Designing a minibinder against RNA polymerase subunit sigma-24

The surface this binder covers is largely helical, with a hydrophobic patch beside a ridge of polar and charged residues. It belongs to RNA polymerase subunit sigma-24 from the PVC group of bacteria, and the binder lays two helices across it. All structures and binding changes here come from computer modelling, not from measurement.

Target sequence: MAMDERTDPELVRASLDGRQYAYEELVQRHQDAVFGLAVSMTRNREDAADMAQEAFIRAYRKLEQYNPDYSFRSWLLRICANQTKNLFRSRSNRRKMEERHMVQTEIEQDAVEPDFRALEEALAKLPPKLGVPLRLKHMEGLPYDEVAEVLGIGVSAAKMRVLRAKKLLVEYLEP

Starting binder: SRRERKRELREQILELMEEIDRLDEKLQEMKASGKASEEEIREVEMEIRRDASRNYFLLAEAFNL

Each candidate makes substitutions in the binder and is compared with the parent sequence, the best design so far.

Problem: Phe57, on the binder's second helix, rests against target Phe116. What does Phe57Met do?

Solution: Predicted binding is about the same, so the parent stays. Methionine also reaches Phe116, suggesting that this contact needs no aromatic ring.

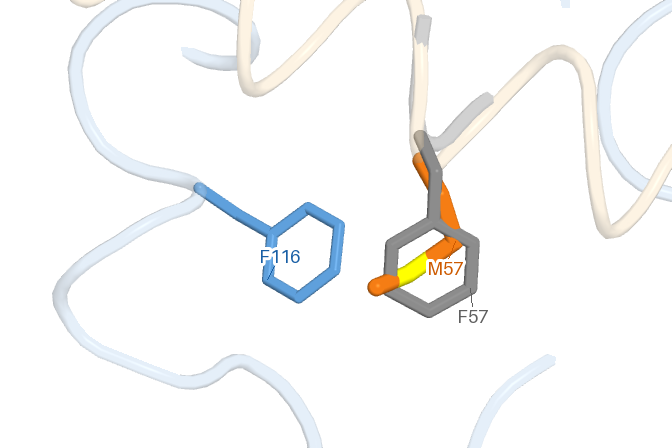
Phe57Met beside target Phe116, with the old side chain gray, the new one orange and target residues blue. In every panel, a dashed line is a polar contact in that particular model; the text follows the consensus of the predictions, so the two can differ.

Problem: In the second helix, Ala52 touches target His138 and Met139, while Tyr56 contacts target Phe116, Leu119 and Met139 and hydrogen-bonds to Glu120. How does Ala52Gly with Tyr56Lys fare?

Solution: This candidate is predicted to bind more tightly and becomes the parent. Gly52 only grazes the target, and Lys56 keeps the Phe116 and Met139 contacts. Glycine may relieve crowding, or lysine may suit the nearby target Glu140, but neither substitution is tested alone.

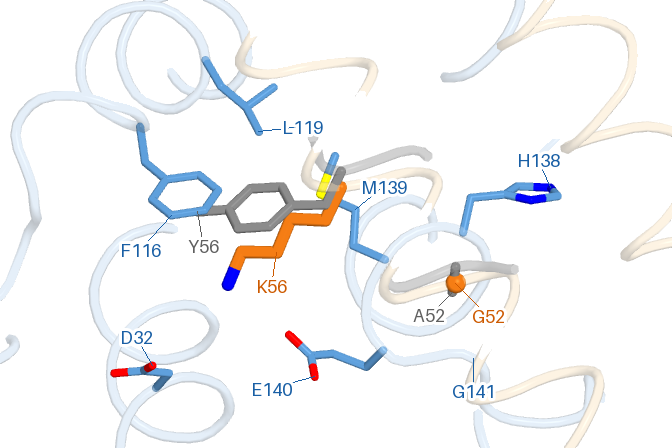
Tyr56Lys and Ala52Gly with target Phe116, Leu119, His138, Met139 and Glu140.

Problem: Phe57 still meets target Phe116. Does Phe57Met behave differently in the new parent?

Solution: Again the predicted effect is neutral, and it is not kept. Methionine preserves the same nonpolar contact.

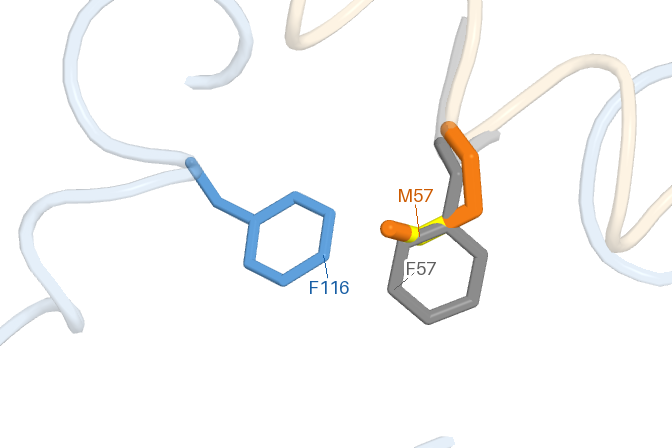
Phe57Met next to target Phe116.

Problem: Lys6, early in the first helix, leans on target Leu173. What follows from Lys6Arg?

Solution: No real change in binding is predicted, and lysine stays. Arginine keeps that contact and hydrogen-bonds to the backbone of target Tyr172, a bond that may be worth little in competition with water.

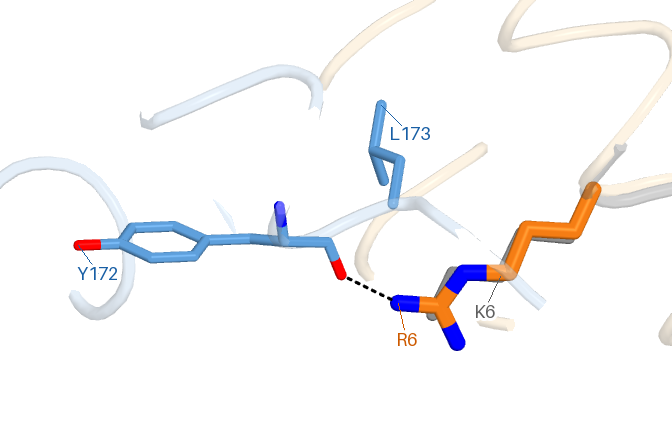
Lys6Arg with target Tyr172 and Leu173.

Problem: Gly52 lightly brushes target His138, Met139 and Gly141. What is the effect of Gly52Glu?

Solution: The candidate is expected to be a weaker binder and is dropped. Glutamate forms a salt bridge with target Lys137 and a hydrogen bond with His138, but binder Asp24 and Leu27 lose contacts along target Lys137, Pro143 and Tyr144. The larger side chain probably nudges the first helix off this ridge.

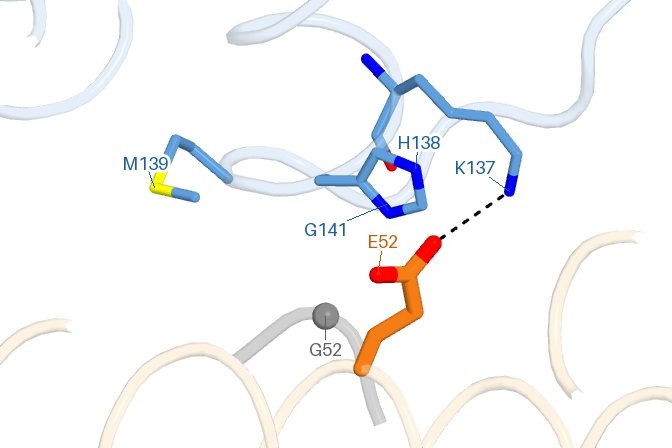
Gly52Glu among target Lys137, His138, Met139 and Gly141.

Problem: Asn64, near the binder's end, hydrogen-bonds to the backbone of target Asp115. How does Asn64Ile compare?

Solution: Predicted binding holds level, so the parent is retained. Isoleucine lies against Asp115 without the hydrogen bond, which therefore looks dispensable.

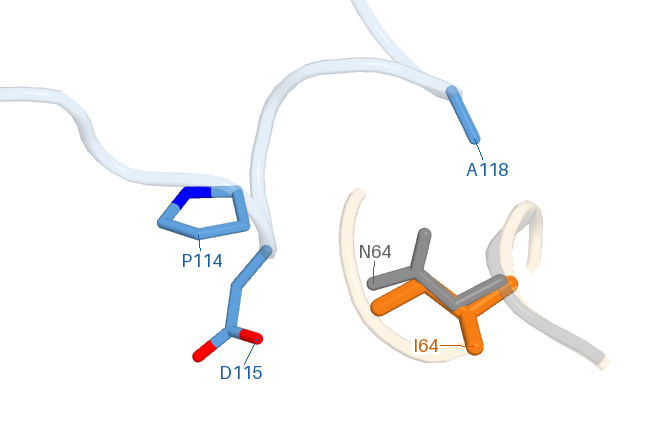
Asn64Ile near target Pro114, Asp115 and Ala118.

Problem: Arg10 in the first helix touches target Val170, Leu173 and Glu174, bonding to the Val170 backbone and forming a salt bridge with Glu174. Ala60 in the second sits against target Phe116 and Leu119. What happens with Arg10Tyr plus Ala60Arg?

Solution: The pair is predicted to bind far more weakly and is discarded. Tyr10 reaches only target Leu173, Arg60 only Ala118, and binder Asp24 and Leu27 lose ridge contacts. A long, charged residue may fit the hydrophobic patch poorly, though tyrosine could equally be responsible.

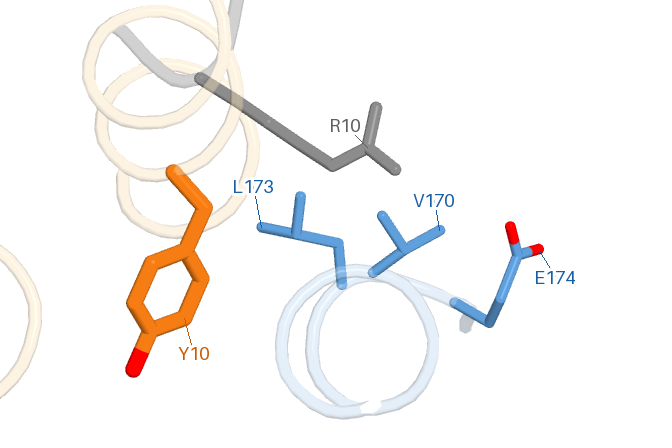
Arg10Tyr with target Val170, Leu173 and Glu174.

Problem: Ala60 offers only a methyl group to target Phe116 and Leu119. What does Ala60Leu bring?

Solution: The predicted effect is negligible, and alanine remains. Leucine touches both residues, but binder Leu59 loses target Leu119 and binder Ala62 loses Leu173, so the extra bulk may simply redistribute the packing.

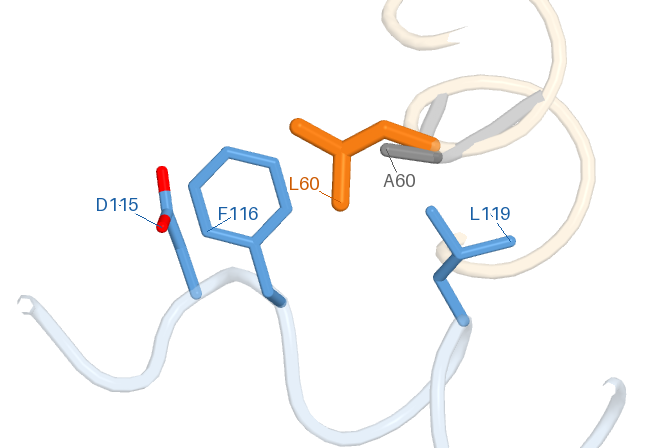
Ala60Leu with target Asp115, Phe116 and Leu119.

Problem: At the same site against target Phe116 and Leu119, what about Ala60Val?

Solution: Valine is expected to bind about as well and is not adopted. It keeps both contacts and adds target Asp115. The site seems to accept several nonpolar sizes without rewarding growth.

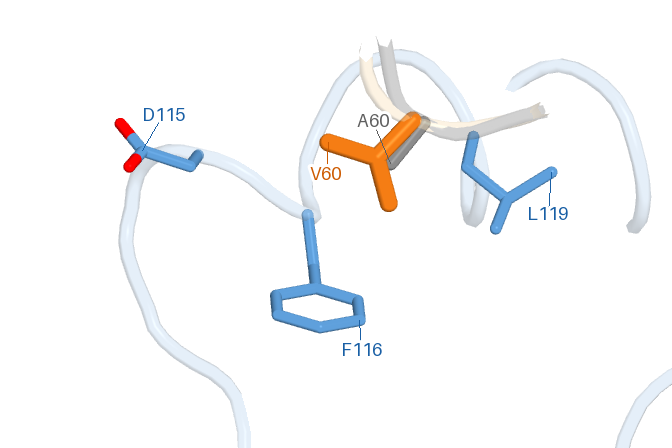
Ala60Val with target Asp115, Phe116 and Leu119.

Problem: Ile20, midway along the first helix, lies against target His138. How does Ile20Tyr do?

Solution: The predicted effect is strongly negative, so isoleucine stays. Tyrosine touches target Lys137, His138 and Gly141 and hydrogen-bonds to the Lys137 and Gly141 backbones. These added contacts do not explain the loss, though the ring may be too large for the space.

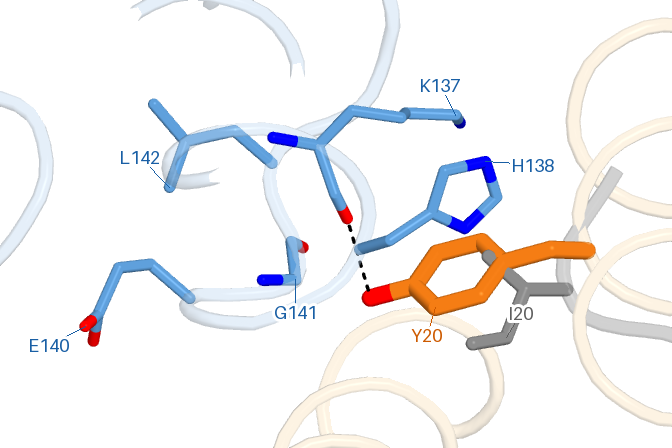
Ile20Tyr among target Lys137, His138 and Gly141.

Problem: Arg10 makes both polar and nonpolar contacts with target Val170, Leu173 and Glu174. What does Arg10Leu do by itself?

Solution: Binding is predicted to be much the same, and the parent stands. Leucine gives up the salt bridge and hydrogen bond but covers Val170 and Leu173. That coverage, which tyrosine only partly supplies, may matter more than charge.

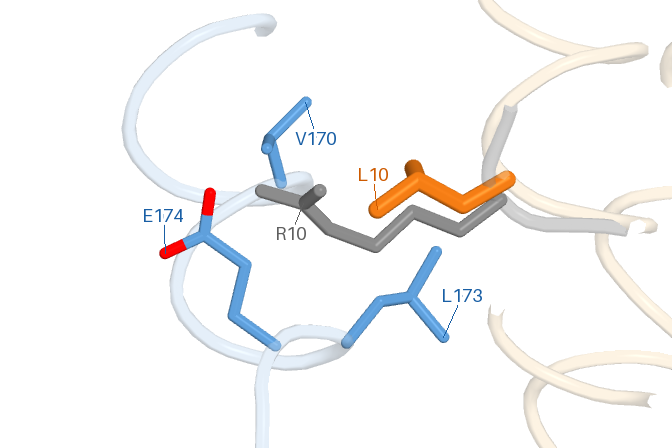
Arg10Leu with target Val170, Leu173 and Glu174.

Problem: Leu14, a helical turn further on, also touches target Val170. Does Leu14Ile make a difference?

Solution: The prediction shows essentially none, and leucine is retained. Its isomer makes the same contact, so the branching pattern seems unimportant.

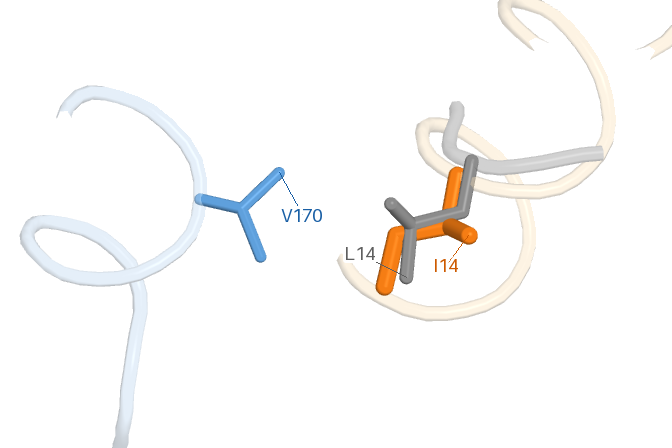
Leu14Ile beside target Val170.

Problem: What if Leu14Ala shortens this side chain facing target Val170?

Solution: Predicted binding again hardly moves, and the parent is unchanged. Alanine has no lasting contact with the target, implying that position 14 contributes little.

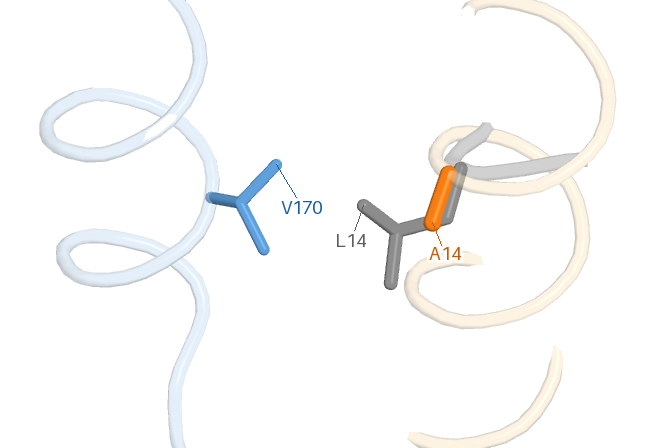
Leu14Ala beside target Val170.

Problem: Phe57 contacts target Phe116, whereas its neighbour Leu58 makes no consistent target contact. How does Phe57Met with Leu58Ala perform?

Solution: The candidate is expected to match the parent and does not replace it. Met57 meets Phe116 as before and Ala58 stays clear of the target, so the interface has little reason to change.

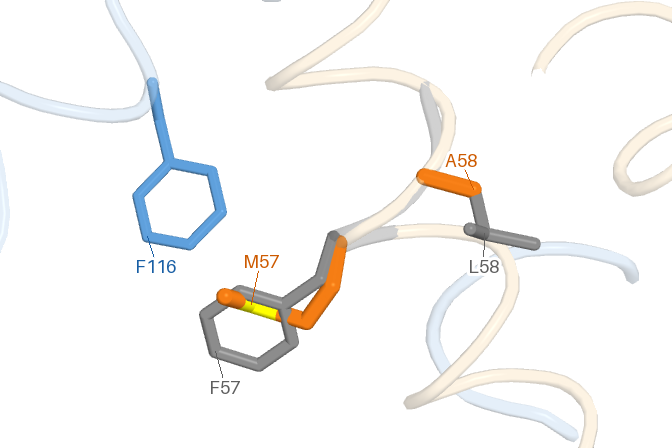
Phe57Met and Leu58Ala with target Phe116.

Problem: Asp24 in the first helix forms a salt bridge with target Lys137 and hydrogen-bonds to the Tyr144 backbone, nestling against both residues. Asn64 bonds to the backbone of target Asp115. What comes of Asp24Glu with Asn64Ser?

Solution: A much weaker binder is predicted, and the pair is rejected. Glu24 keeps only the salt bridge, and Ser64 scarcely reaches the target. Binder Leu27 also loses target Pro143, and binder Lys31 its salt bridge with Asp145. Since isoleucine is tolerated at 64, the longer acid at 24 is the likelier cause, though it is not tested alone.

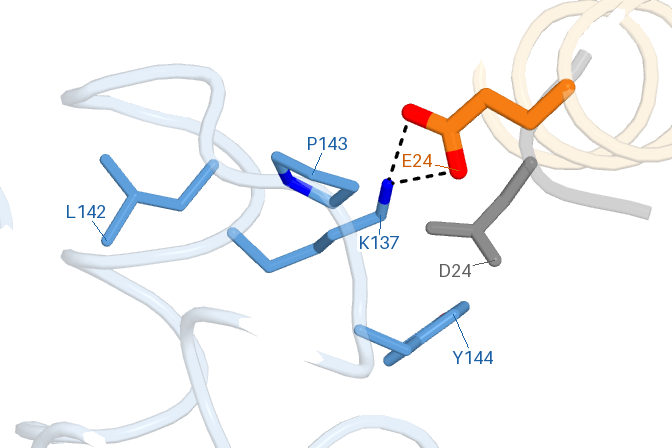
Asp24Glu with target Lys137, Pro143 and Tyr144.

Problem: Glu18, in the first helix, holds no regular contact with the target. What does Glu18Ala change?

Solution: The predicted effect is neutral, so glutamate stays. Alanine makes no contact either, as fits a position outside the interface.

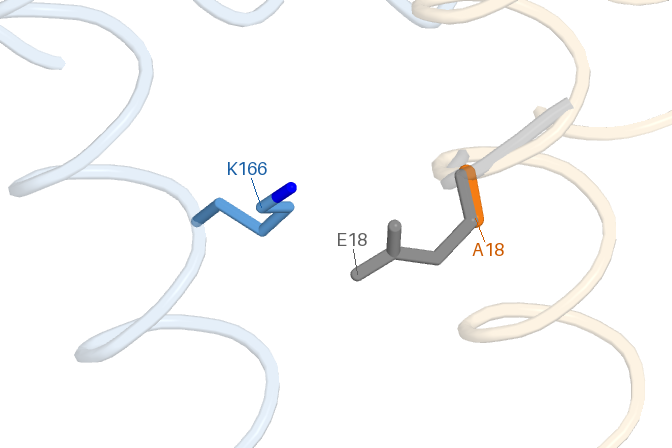
Glu18Ala near target Lys166.

Problem: Ile20 rests on target His138. How does Ile20Thr compare?

Solution: It is expected to bind about equally and is not carried forward. Threonine, also compact and branched, keeps the His138 contact. Together with the tyrosine result, this suggests that size matters more here than polarity.

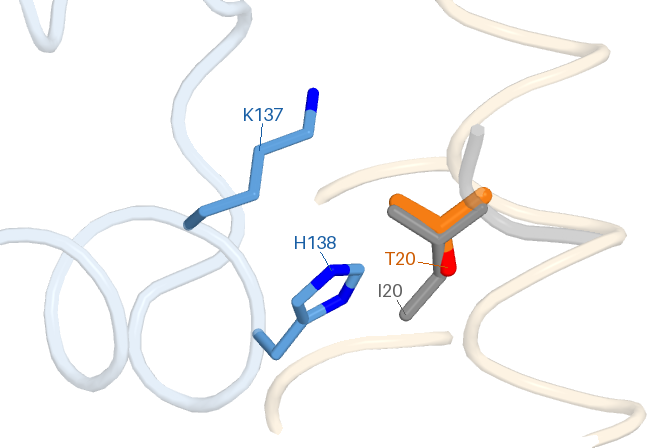
Ile20Thr with target Lys137 and His138.

Problem: Arg42, early in the second helix, has no settled contact with the target. What does Arg42Tyr do?

Solution: The predicted effect is positive, and this becomes the parent. Tyrosine lies against target Thr7 and hydrogen-bonds to the Asp8 backbone, probably helping by extending the interface to the target's N-terminal region. Binder Asp21 also gains a salt bridge with target Lys137, and binder Gln28 a hydrogen bond with Asp145.

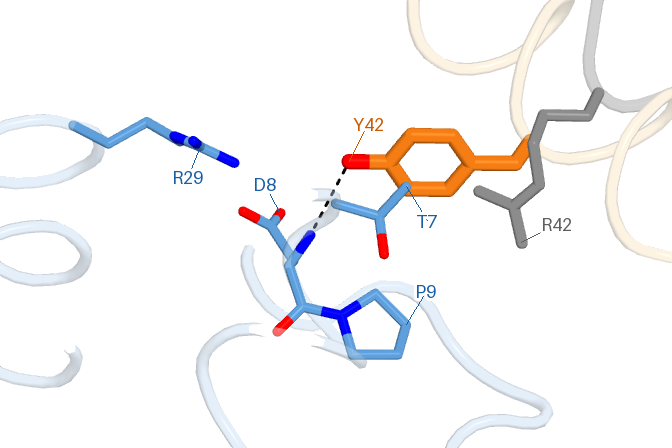
Arg42Tyr with target Thr7, Asp8, Pro9 and Arg29.

Problem: Tyr42 now engages target Thr7 and Asp8, while Leu59 in the second helix sits among target Leu119, Met139 and Leu169. What results from Tyr42Asp with Leu59Phe?

Solution: This candidate is predicted to bind more weakly, so the parent stays. Asp42 loses touch with the target, and binder Arg49 loses a salt bridge with target Asp8. Phe59 keeps leucine's contacts and adds target Leu173. Removing tyrosine plausibly explains the decline, but crowding by phenylalanine cannot be excluded.

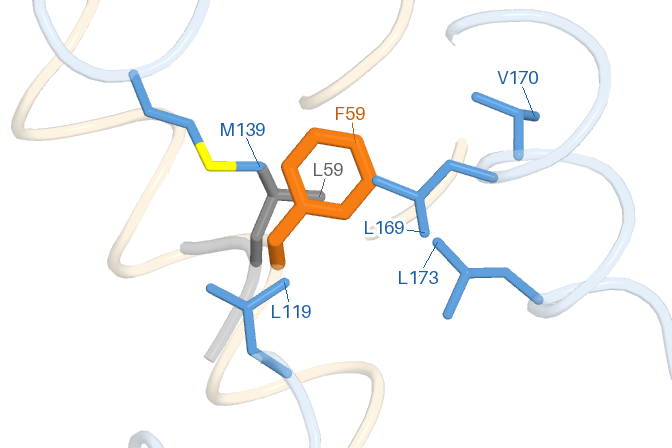
Leu59Phe among target Leu119, Met139, Leu169 and Leu173.

The best design carries Arg42Tyr, Ala52Gly and Tyr56Lys. It has a confidently modelled interface and is predicted to bind more tightly than the start.

Final binder: SRRERKRELREQILELMEEIDRLDEKLQEMKASGKASEEEIYEVEMEIRRDGSRNKFLLAEAFNL

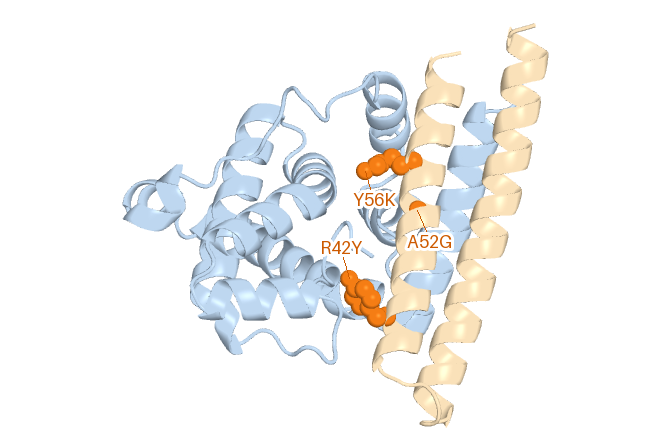
The final complex, with the target pale blue, the binder pale orange and side chains that differ from the start as orange spheres.

On the target's hydrophobic patch, the predictions favor nonpolar cover. Binder Leu59 and Phe63 reach target Leu119 and Leu169, although Phe63 is never varied. Alanine, valine or leucine serves at 60, phenylalanine or methionine at 57, and arginine or leucine at 10. Lys56, favored together with Gly52, lays its chain on target Phe116 and Met139 and, in the final model, forms a salt bridge with Glu140.

Along the ridge from target Lys137 to Asp145, the predictions favor a close fit: a compact residue at binder position 20, glycine at 52, and probably the short aspartate at 24. Tyrosine at 42 adds a foothold on target Thr7 and Asp8, while binder positions 6, 14, 18, 58 and 64 tolerate the single or neutral paired substitutions tried there.

The modelled results argue against tyrosine at 20 and glutamate at 52, even though both add hydrogen bonds. They also disfavor Arg10Tyr with Ala60Arg, Asp24Glu with Asn64Ser, and Tyr42Asp with Leu59Phe. In these predictions, a new polar contact is a poor trade if it disturbs the fit along the ridge.